Scientist: The target is a toxin from Aquificota, possibly a single domain of it: MVFTWDTDKNQKLKNSEDRNFKGFEDVILAILEDRLLDILENKNYPNQVILVVEIEDYIYAVPTILSIEEYEEGKTIFAEFKTLYPSRKLSKMYKGGKKNE

The starting binder is an antibody Fv: VH: EVQLVESGGGLVKPGGSLKLSCAASGFTFSKKWMSWVRQSPEKRLEWVAEVKYDGSVKYYPDTLTGRFTISRDNAKNTLYLEMTSLRSEDTAMYYCASLSLISSYWGQGTLVTVSA VL: DIVMTQSPSSLAVSVGEKVTMSCRSSQSDGNELIAFLLLAWFQQKPGQSPKMLIYWGSTRASGVPDRFTGSGSGTDFTLTISSVQAEDLAVYYCKQSGSYITFGGGTKLEIK

In silico complex, binder last:
Amino acid sequence: MVFTWDTDKNQKLKNSEDRNFKGFEDVILAILEDRLLDILENKNYPNQVILVVEIEDYIYAVPTILSIEEYEEGKTIFAEFKTLYPSRKLSKMYKGGKKNE
Amino acid sequence: EVQLVESGGGLVKPGGSLKLSCAASGFTFSKKWMSWVRQSPEKRLEWVAEVKYDGSVKYYPDTLTGRFTISRDNAKNTLYLEMTSLRSEDTAMYYCASLSLISSYWGQGTLVTVSA
Amino acid sequence: DIVMTQSPSSLAVSVGEKVTMSCRSSQSDGNELIAFLLLAWFQQKPGQSPKMLIYWGSTRASGVPDRFTGSGSGTDFTLTISSVQAEDLAVYYCKQSGSYITFGGGTKLEIK
Repeated sequence: MVFTWDTDKNQKLKNSEDRNFKGFEDVILAILEDRLLDILENKNYPNQVILVVEIEDYIYAVPTILSIEEYEEGKTIFAEFKTLYPSRKLSKMYKGGKKNE
Repeated sequence: EVQLVESGGGLVKPGGSLKLSCAASGFTFSKKWMSWVRQSPEKRLEWVAEVKYDGSVKYYPDTLTGRFTISRDNAKNTLYLEMTSLRSEDTAMYYCASLSLISSYWGQGTLVTVSA
Repeated sequence: DIVMTQSPSSLAVSVGEKVTMSCRSSQSDGNELIAFLLLAWFQQKPGQSPKMLIYWGSTRASGVPDRFTGSGSGTDFTLTISSVQAEDLAVYYCKQSGSYITFGGGTKLEIK
């Protein structure tokens, strides 16, 4: 999987108090530290998913465009992070852990 | 170096109980979800329990709900599996594991044999 | 619950041959790309614990040779070994993550 993002957007996020000054590097670190809790459909944008990550005790939603390049022997997935925001709704769902069935 | 060392396996009669332990080292145990996975004599792998890194959330497959209890003690870097009402089909090698989307750590396993 | 069905259950090949094995998820309703991202492949050599080979459907874990390739479409997933080596003697499992963790029944690879 290859990760990309808009550099100007990332700089704005890192300077935003509404985003707790988090940027897309923090998302990558969270994924590497096993803090990617779920991947959800984005019903408003069928080519996007929402990554659910935990960063420093907050739950963030990360709308992400996914694309696939298919080769004869396999696939490569490209993930473009669009934005990130802390989510009270997701915090209620995932602060108690994975969803029960 | 990551190490997971299981203990507490053995021979037990049907209807019996057993508590497995797993000592963890070489990583920050209190930051990792932990799991128990068992392997039958036929080599089938079956996830049996998972616990959140702070111990607050536990998951089990529907077929095992009510008989097995996972727990952890982060002060001792130890994972537990309490098994009750054991049956012959619970005979397996029980692995302590940390399973993520991008990595896995596994112990060597401890053998549980349920036989009359 | 999700059932992961692997095939074949066993096969034997010579060193240098190409091997293809498959894994199918019983879950048919949902985002196929998410199902692929939650898929991993494991290798268990004789006398050893399982080891992750492939995660996110197609990404090789650290130290895994490039002869191992993961792929998939819909709920059908494939592990390919482009040129089998003697050390590839193992049982191979697929695993799908999510609310529950589910393993396939395994494919035993033997070397002639």

Where do they meet?

Colleague: VL CDR-L1 covers a largely hydrophobic patch of target strands, including Ile39, Val49, Leu66, Ile68 and Ile77. VH reaches target Leu36, Glu54 and the C-terminal region. Each chain is numbered sequentially, and binder residues carry a VH or VL label. All structures and outcomes here come from computational prediction, with no assay behind them.

Scientist: With the starting design as the baseline, what does VL Phe36→Leu do in CDR-L1?

Colleague: It is predicted to be harmful. The phenylalanine rests against target Lys75, and leucine may cover that long side chain less well. The variant has no reliable modelled pose to confirm this.

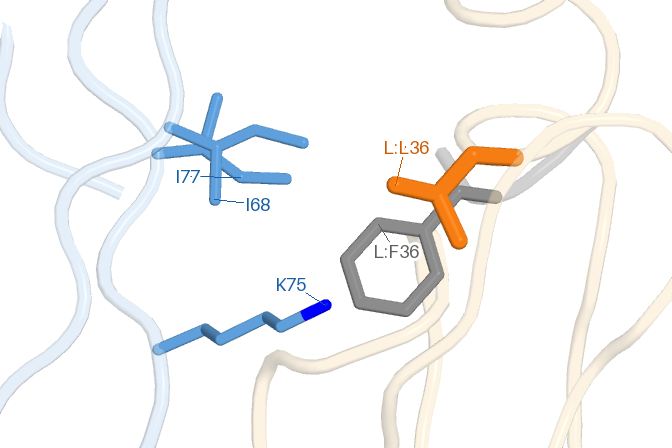
VL Phe36→Leu near target Ile68, Lys75 and Ile77, with the old side chain gray, the new one orange and target residues blue. Here and below, any dashes link polar atoms that lie close in one sampled model; the text follows the consensus of the predictions, so the two can differ.

Scientist: What about VH Tyr59→Trp + VH Leu101→Val, in CDR-H2 and CDR-H3?

Colleague: The pair is expected to reduce affinity. The tyrosine lies against target Lys98 and Lys99, hydrogen-bonding to the latter's backbone, while the leucine meets target Leu36. The variant's placement is uncertain, and either mutation could be responsible.

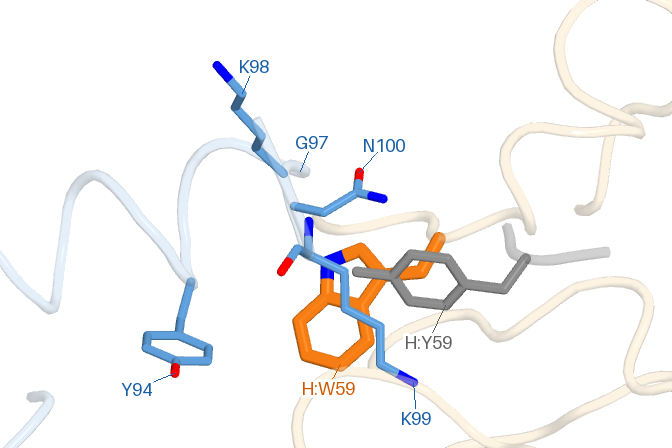
VH Tyr59→Trp beside target Gly97, Lys98 and Lys99.

Scientist: And VL Leu37→Tyr, in CDR-L1?

Colleague: That is expected to be a much weaker binder. The leucine sits among target Ile39, Leu66 and Ile77. No dependable pose emerges for tyrosine, but a bulky ring with a polar tip plausibly fits poorly among these aliphatic side chains.

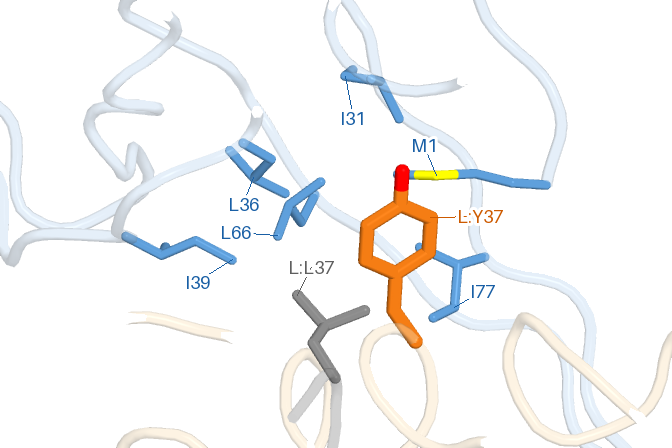
VL Leu37→Tyr among target Ile39, Leu66 and Ile77.

Scientist: How does VH Lys52→Val fare in CDR-H2?

Colleague: It is expected to enhance affinity greatly, and it becomes the baseline. Lysine only grazes target Tyr94 and Lys95, whereas valine settles against both. Elsewhere, VH Lys31 gains a salt bridge to target Asp57, VH Trp33 meets target Tyr94, and VL Trp56 reaches target Ile77. Removing a long, positive side chain beside a target lysine probably lets the whole Fv seat better.

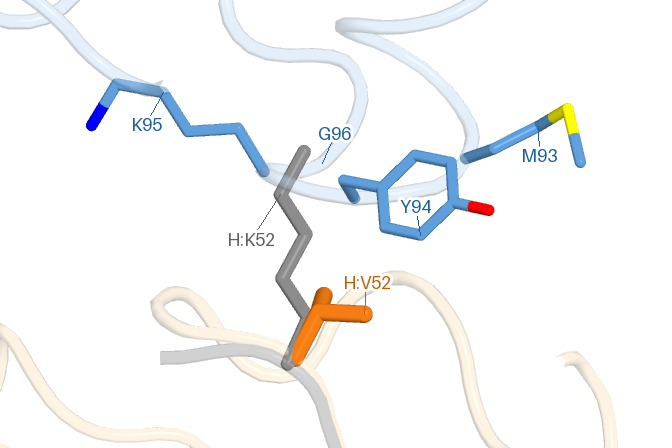
VH Lys52→Val by target Tyr94 and Lys95, with the old binder laid onto the new pose.

Scientist: What happens with VL Leu37→Asp?

Colleague: It is predicted to be very harmful. In this baseline the leucine touches target Ile39 and Ile77. The variant cannot be placed with confidence, but burying a carboxylate against isoleucines would likely cost its hydration and offer nothing in return.

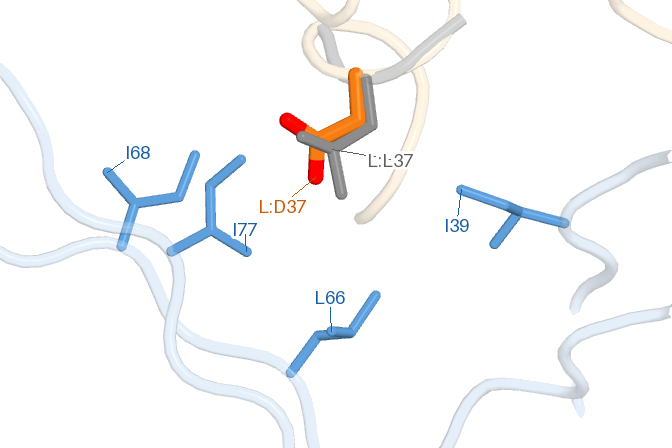
VL Leu37→Asp near target Ile39 and Ile77, with the variant laid onto the earlier design's pose.

Scientist: And VH Trp33→Phe, in CDR-H1?

Colleague: That is predicted to be harmless, with no real gain, so tryptophan stays. Phenylalanine keeps the contact with target Tyr94 but loses the hydrogen bond to its backbone. This suggests that the ring's packing matters more than the bond.

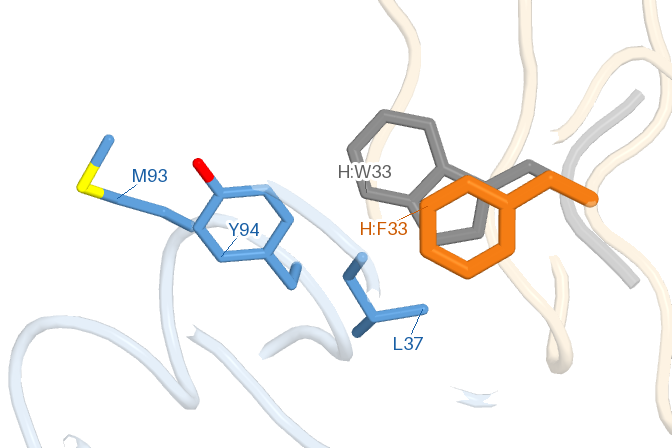
VH Trp33→Phe beside target Met93 and Tyr94.

Scientist: What does VL Leu37→Met do?

Colleague: It is expected to reduce affinity. Methionine still meets target Ile39 and Ile77, but VL Trp56 loses its own contact with Ile77. Hydrophobicity alone seems insufficient here, and leucine's branched shape may help organize the neighboring packing.

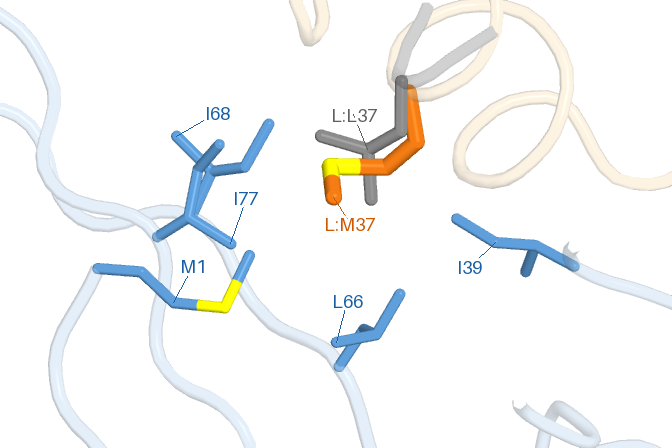
VL Leu37→Met near target Ile39 and Ile77.

Scientist: How about VH Ser103→Asp + VL Trp56→Met, in CDR-H3 and CDR-L2?

Colleague: Together they are predicted to be very harmful. The serine hydrogen-bonds to target Asp34, and the tryptophan spans target Met1, Ile31, Leu36 and Ile77. Repulsion between aspartates and loss of the broad ring are both plausible causes, but the variant has no trustworthy pose and does not separate them.

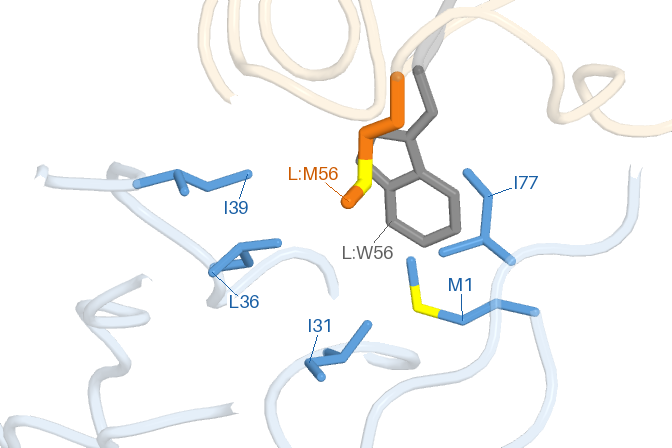
VL Trp56→Met among target Met1, Ile31, Leu36 and Ile77.

Scientist: And VL Trp56→Leu by itself?

Colleague: A much weaker binder is expected. Leucine only brushes target Met1, Ile39 and Ile77. Although VH Ile102 picks up target Ile31, VH Val52 loses target Lys95, and VL Asn31 loses its backbone hydrogen bond to target Glu41. Leucine is probably too small to replace the indole, with effects across the interface.

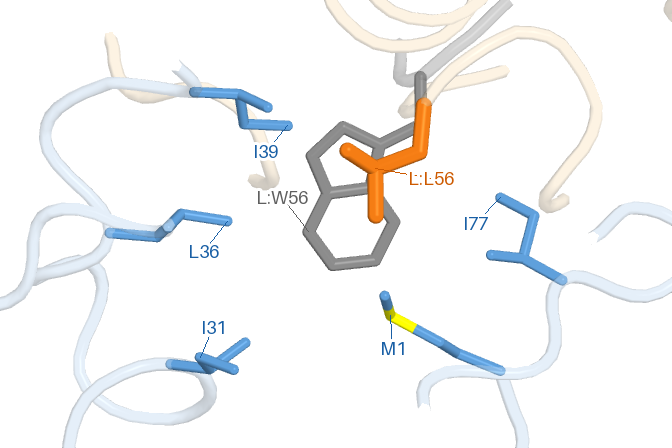
VL Trp56→Leu near target Met1, Ile39 and Ile77.

Scientist: What comes of VH Tyr53→Val, in CDR-H2?

Colleague: Affinity is expected to stay about the same, and the baseline keeps tyrosine. Valine retains contact with target Lys95 while giving up both packing and a hydrogen bond with target Glu54, so those interactions appear dispensable.

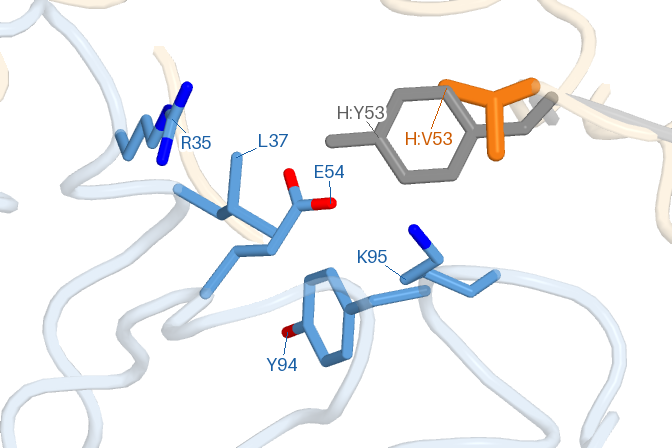
VH Tyr53→Val beside target Glu54 and Lys95.

Scientist: What about VH Lys32→Arg + VH Ser100→Gly, in CDR-H1 and CDR-H3?

Colleague: The pair is predicted to be helpful and joins the baseline. Arginine preserves the salt bridge to target Asp34, while glycine gives up serine's hydrogen bond to it. The backbones of VH Leu101 and VH Ile102 now bond to that aspartate. VH Ile102 also meets target Leu32, and VH Tyr53 loses its bond to target Glu54. Glycine may let the loop wrap around the carboxylate, though neither mutation can be credited alone.

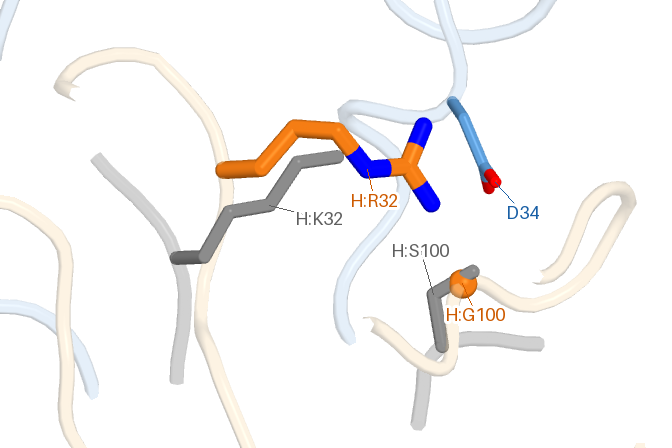
VH Lys32→Arg + VH Ser100→Gly around target Asp34.

Scientist: And VL Ile34→Leu, in CDR-L1?

Colleague: It is expected to reduce affinity sharply. Leucine keeps target Ile39, Glu41 and Val49 but misses Leu40. VL Asn31, VL Phe36 and VL Trp56 lose packing against target Glu41, Ile68 and Ile77, respectively, and VH Lys31 approaches the like charge of target Lys95. VH Tyr53 regains its bond to target Glu54, and VL Leu33 reaches target Ser67, apparently without compensating. Moving a side chain's branch point seems enough to shift the fit.

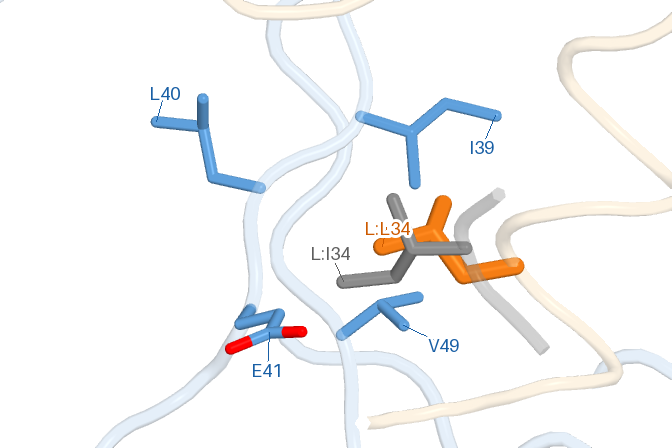
VL Ile34→Leu among target Ile39, Leu40, Glu41 and Val49.

Scientist: How does VH Trp33→Ile + VL Leu37→Lys turn out?

Colleague: It is predicted to be very harmful. It removes the ring lying against target Tyr94 and puts a charge where leucine meets target Ile39, Leu66 and Ile77. Either could hurt, and the pose is too uncertain to say more.

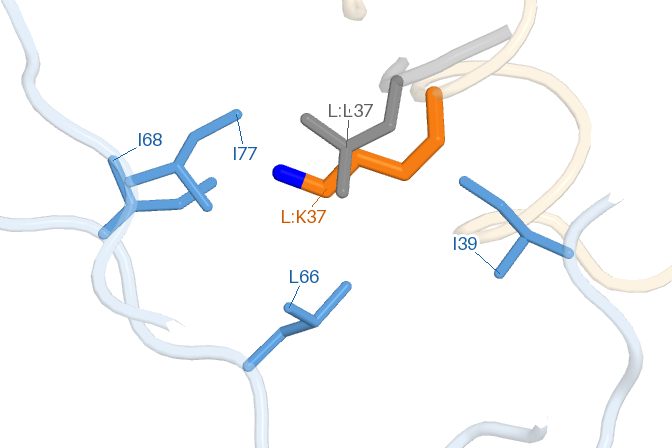
VL Leu37→Lys near target Ile39, Leu66 and Ile77.

Scientist: What about VL Ser58→Phe + VL Ser99→Arg, in CDR-L2 and CDR-L3?

Colleague: This variant is expected to be a stronger binder and becomes the baseline. VL Ser58 touches only target Lys75, whereas phenylalanine also covers Ile68, Thr76 and Ile77. VL Ser99 has no consistent partner, whereas arginine reaches target Met93 and Tyr94. VH Ile102 loses target Leu32 and VL Leu37 loses target Leu66, but the added surface from one or both larger side chains presumably outweighs that.

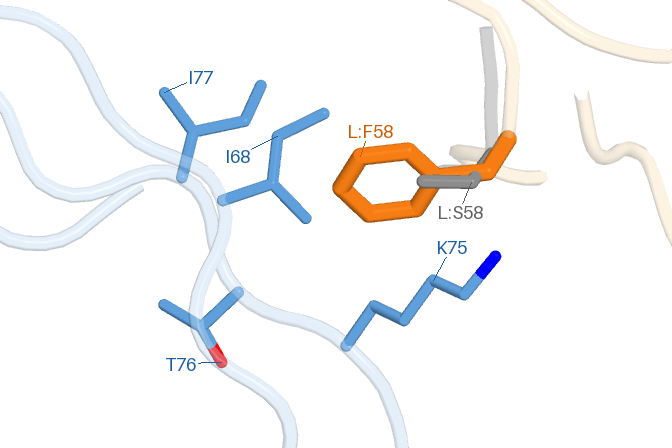
VL Ser58→Phe beside target Ile68, Lys75, Thr76 and Ile77.

Scientist: And VH Ile102→Val + VL Gly98→Asp, in CDR-H3 and CDR-L3?

Colleague: They are predicted to be harmful. Valine keeps the packing and backbone bond with target Asp34. The glycine lightly touches target Asp38, the new aspartate finds no lasting contact, and VH Asp54 loses target Gly96. An acid near target Asp38 may be unfavorable, but the contacts do not settle the cause.

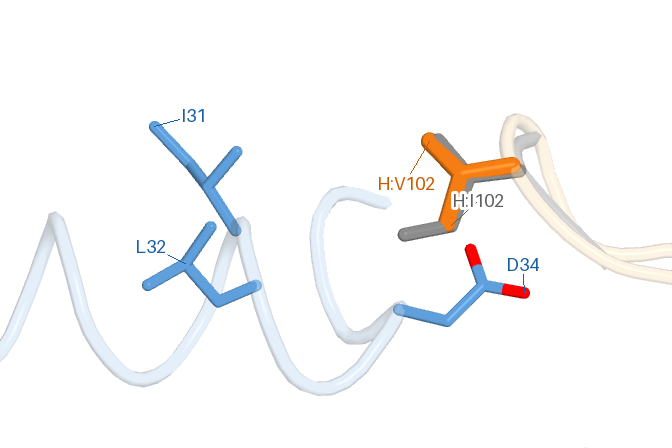
VH Ile102→Val near target Ile31, Leu32 and Asp34.

Scientist: What does VH Tyr53→Trp + VH Ile102→His do?

Colleague: It is expected to reduce affinity. Tryptophan trades target Leu37 for Ile59 while keeping Glu54 and Lys95. Histidine retains the interactions with target Asp34 and adds hydrogen bonds to the backbones of target Ile31 and Asp34. These contacts do not explain the decline.

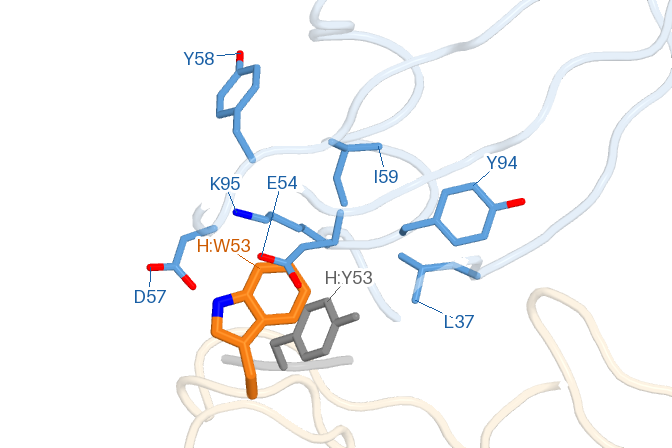
VH Tyr53→Trp among target Leu37, Glu54, Ile59 and Lys95.

Scientist: How about VL Leu37→Phe + VL Leu38→Val, both in CDR-L1?

Colleague: That is expected to be a weaker binder. Phenylalanine keeps target Ile39 and Ile77 and adds Met1 and Leu36, while valine, like the leucine it replaces, touches target Ile39. The ring may crowd the site, or the shorter valine may fit less snugly.

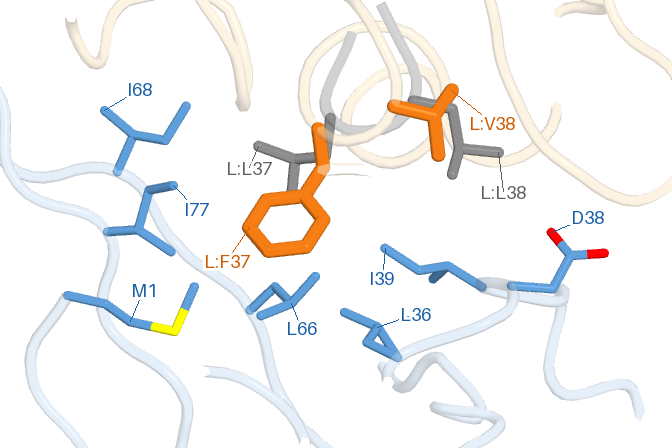
VL Leu37→Phe + VL Leu38→Val near target Met1, Leu36, Ile39 and Ile77.

Scientist: And VH Gly100→Ala, in CDR-H3?

Colleague: It is predicted to be harmless but no improvement, so glycine stays. Both residues only skim target Asp34. VH Arg32 loses its salt bridge to that aspartate, which suggests the bridge is not essential here.

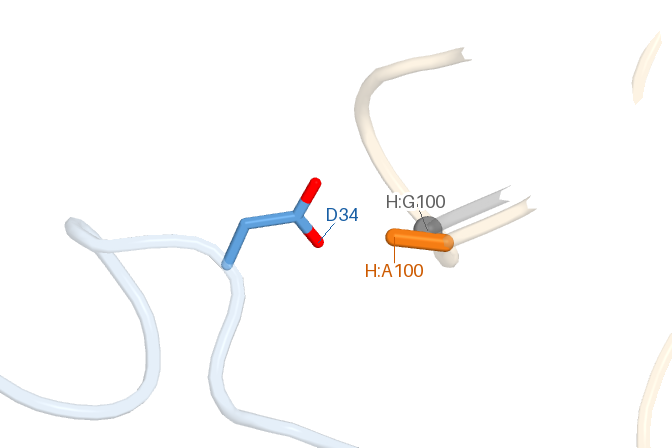
VH Gly100→Ala beside target Asp34.

Scientist: Which design comes out best overall?

Colleague: The one carrying VH Lys32→Arg + VH Lys52→Val + VH Ser100→Gly + VL Ser58→Phe + VL Ser99→Arg. It is expected to be a much stronger binder than the start, and its interface is modelled with confidence. Its sequence is: VH: EVQLVESGGGLVKPGGSLKLSCAASGFTFSKRWMSWVRQSPEKRLEWVAEVVYDGSVKYYPDTLTGRFTISRDNAKNTLYLEMTSLRSEDTAMYYCASLGLISSYWGQGTLVTVSA VL: DIVMTQSPSSLAVSVGEKVTMSCRSSQSDGNELIAFLLLAWFQQKPGQSPKMLIYWGFTRASGVPDRFTGSGSGTDFTLTISSVQAEDLAVYYCKQSGRYITFGGGTKLEIK

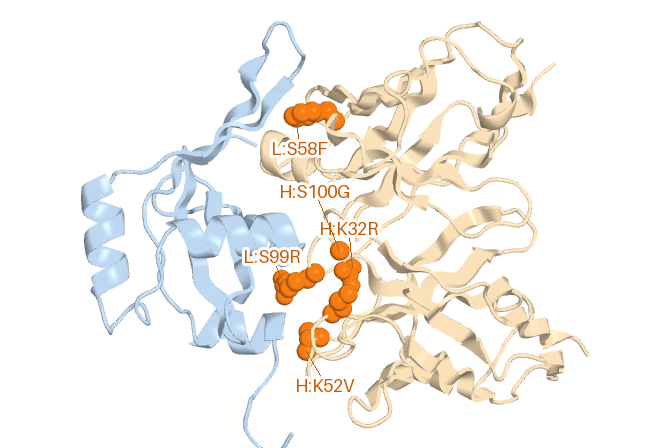
The whole final complex, with the target pale blue, the binder pale orange and side chains that differ from the start as orange spheres.

Scientist: So what does this target want from a binder?

Colleague: The predictions favor closely fitted hydrophobic side chains from VL: isoleucine at VL 34, phenylalanine at VL 36 and leucine at VL 37 over the target strands, with a broad tryptophan at VL 56 against target Met1, Ile31 and Ile77. Phenylalanine at VL 58 and arginine at VL 99, favored as a pair, extend that coverage.

Near target Tyr94 and Lys95, they favor a compact, uncharged valine at VH 52, the clearest single gain. VH 33 accepts tryptophan or phenylalanine, and VH 53 tyrosine or valine. Target Asp34 is held by the CDR-H3 backbone and VH Ser103, in a design with arginine at VH 32 and a tiny residue at VH 100.

They argue against lysine at VH 52, charged or polar groups at VL 37, and shrinking VL Trp56. Even conservative swaps in CDR-L1 are predicted to cost affinity, so shape there seems to matter as much as hydrophobicity.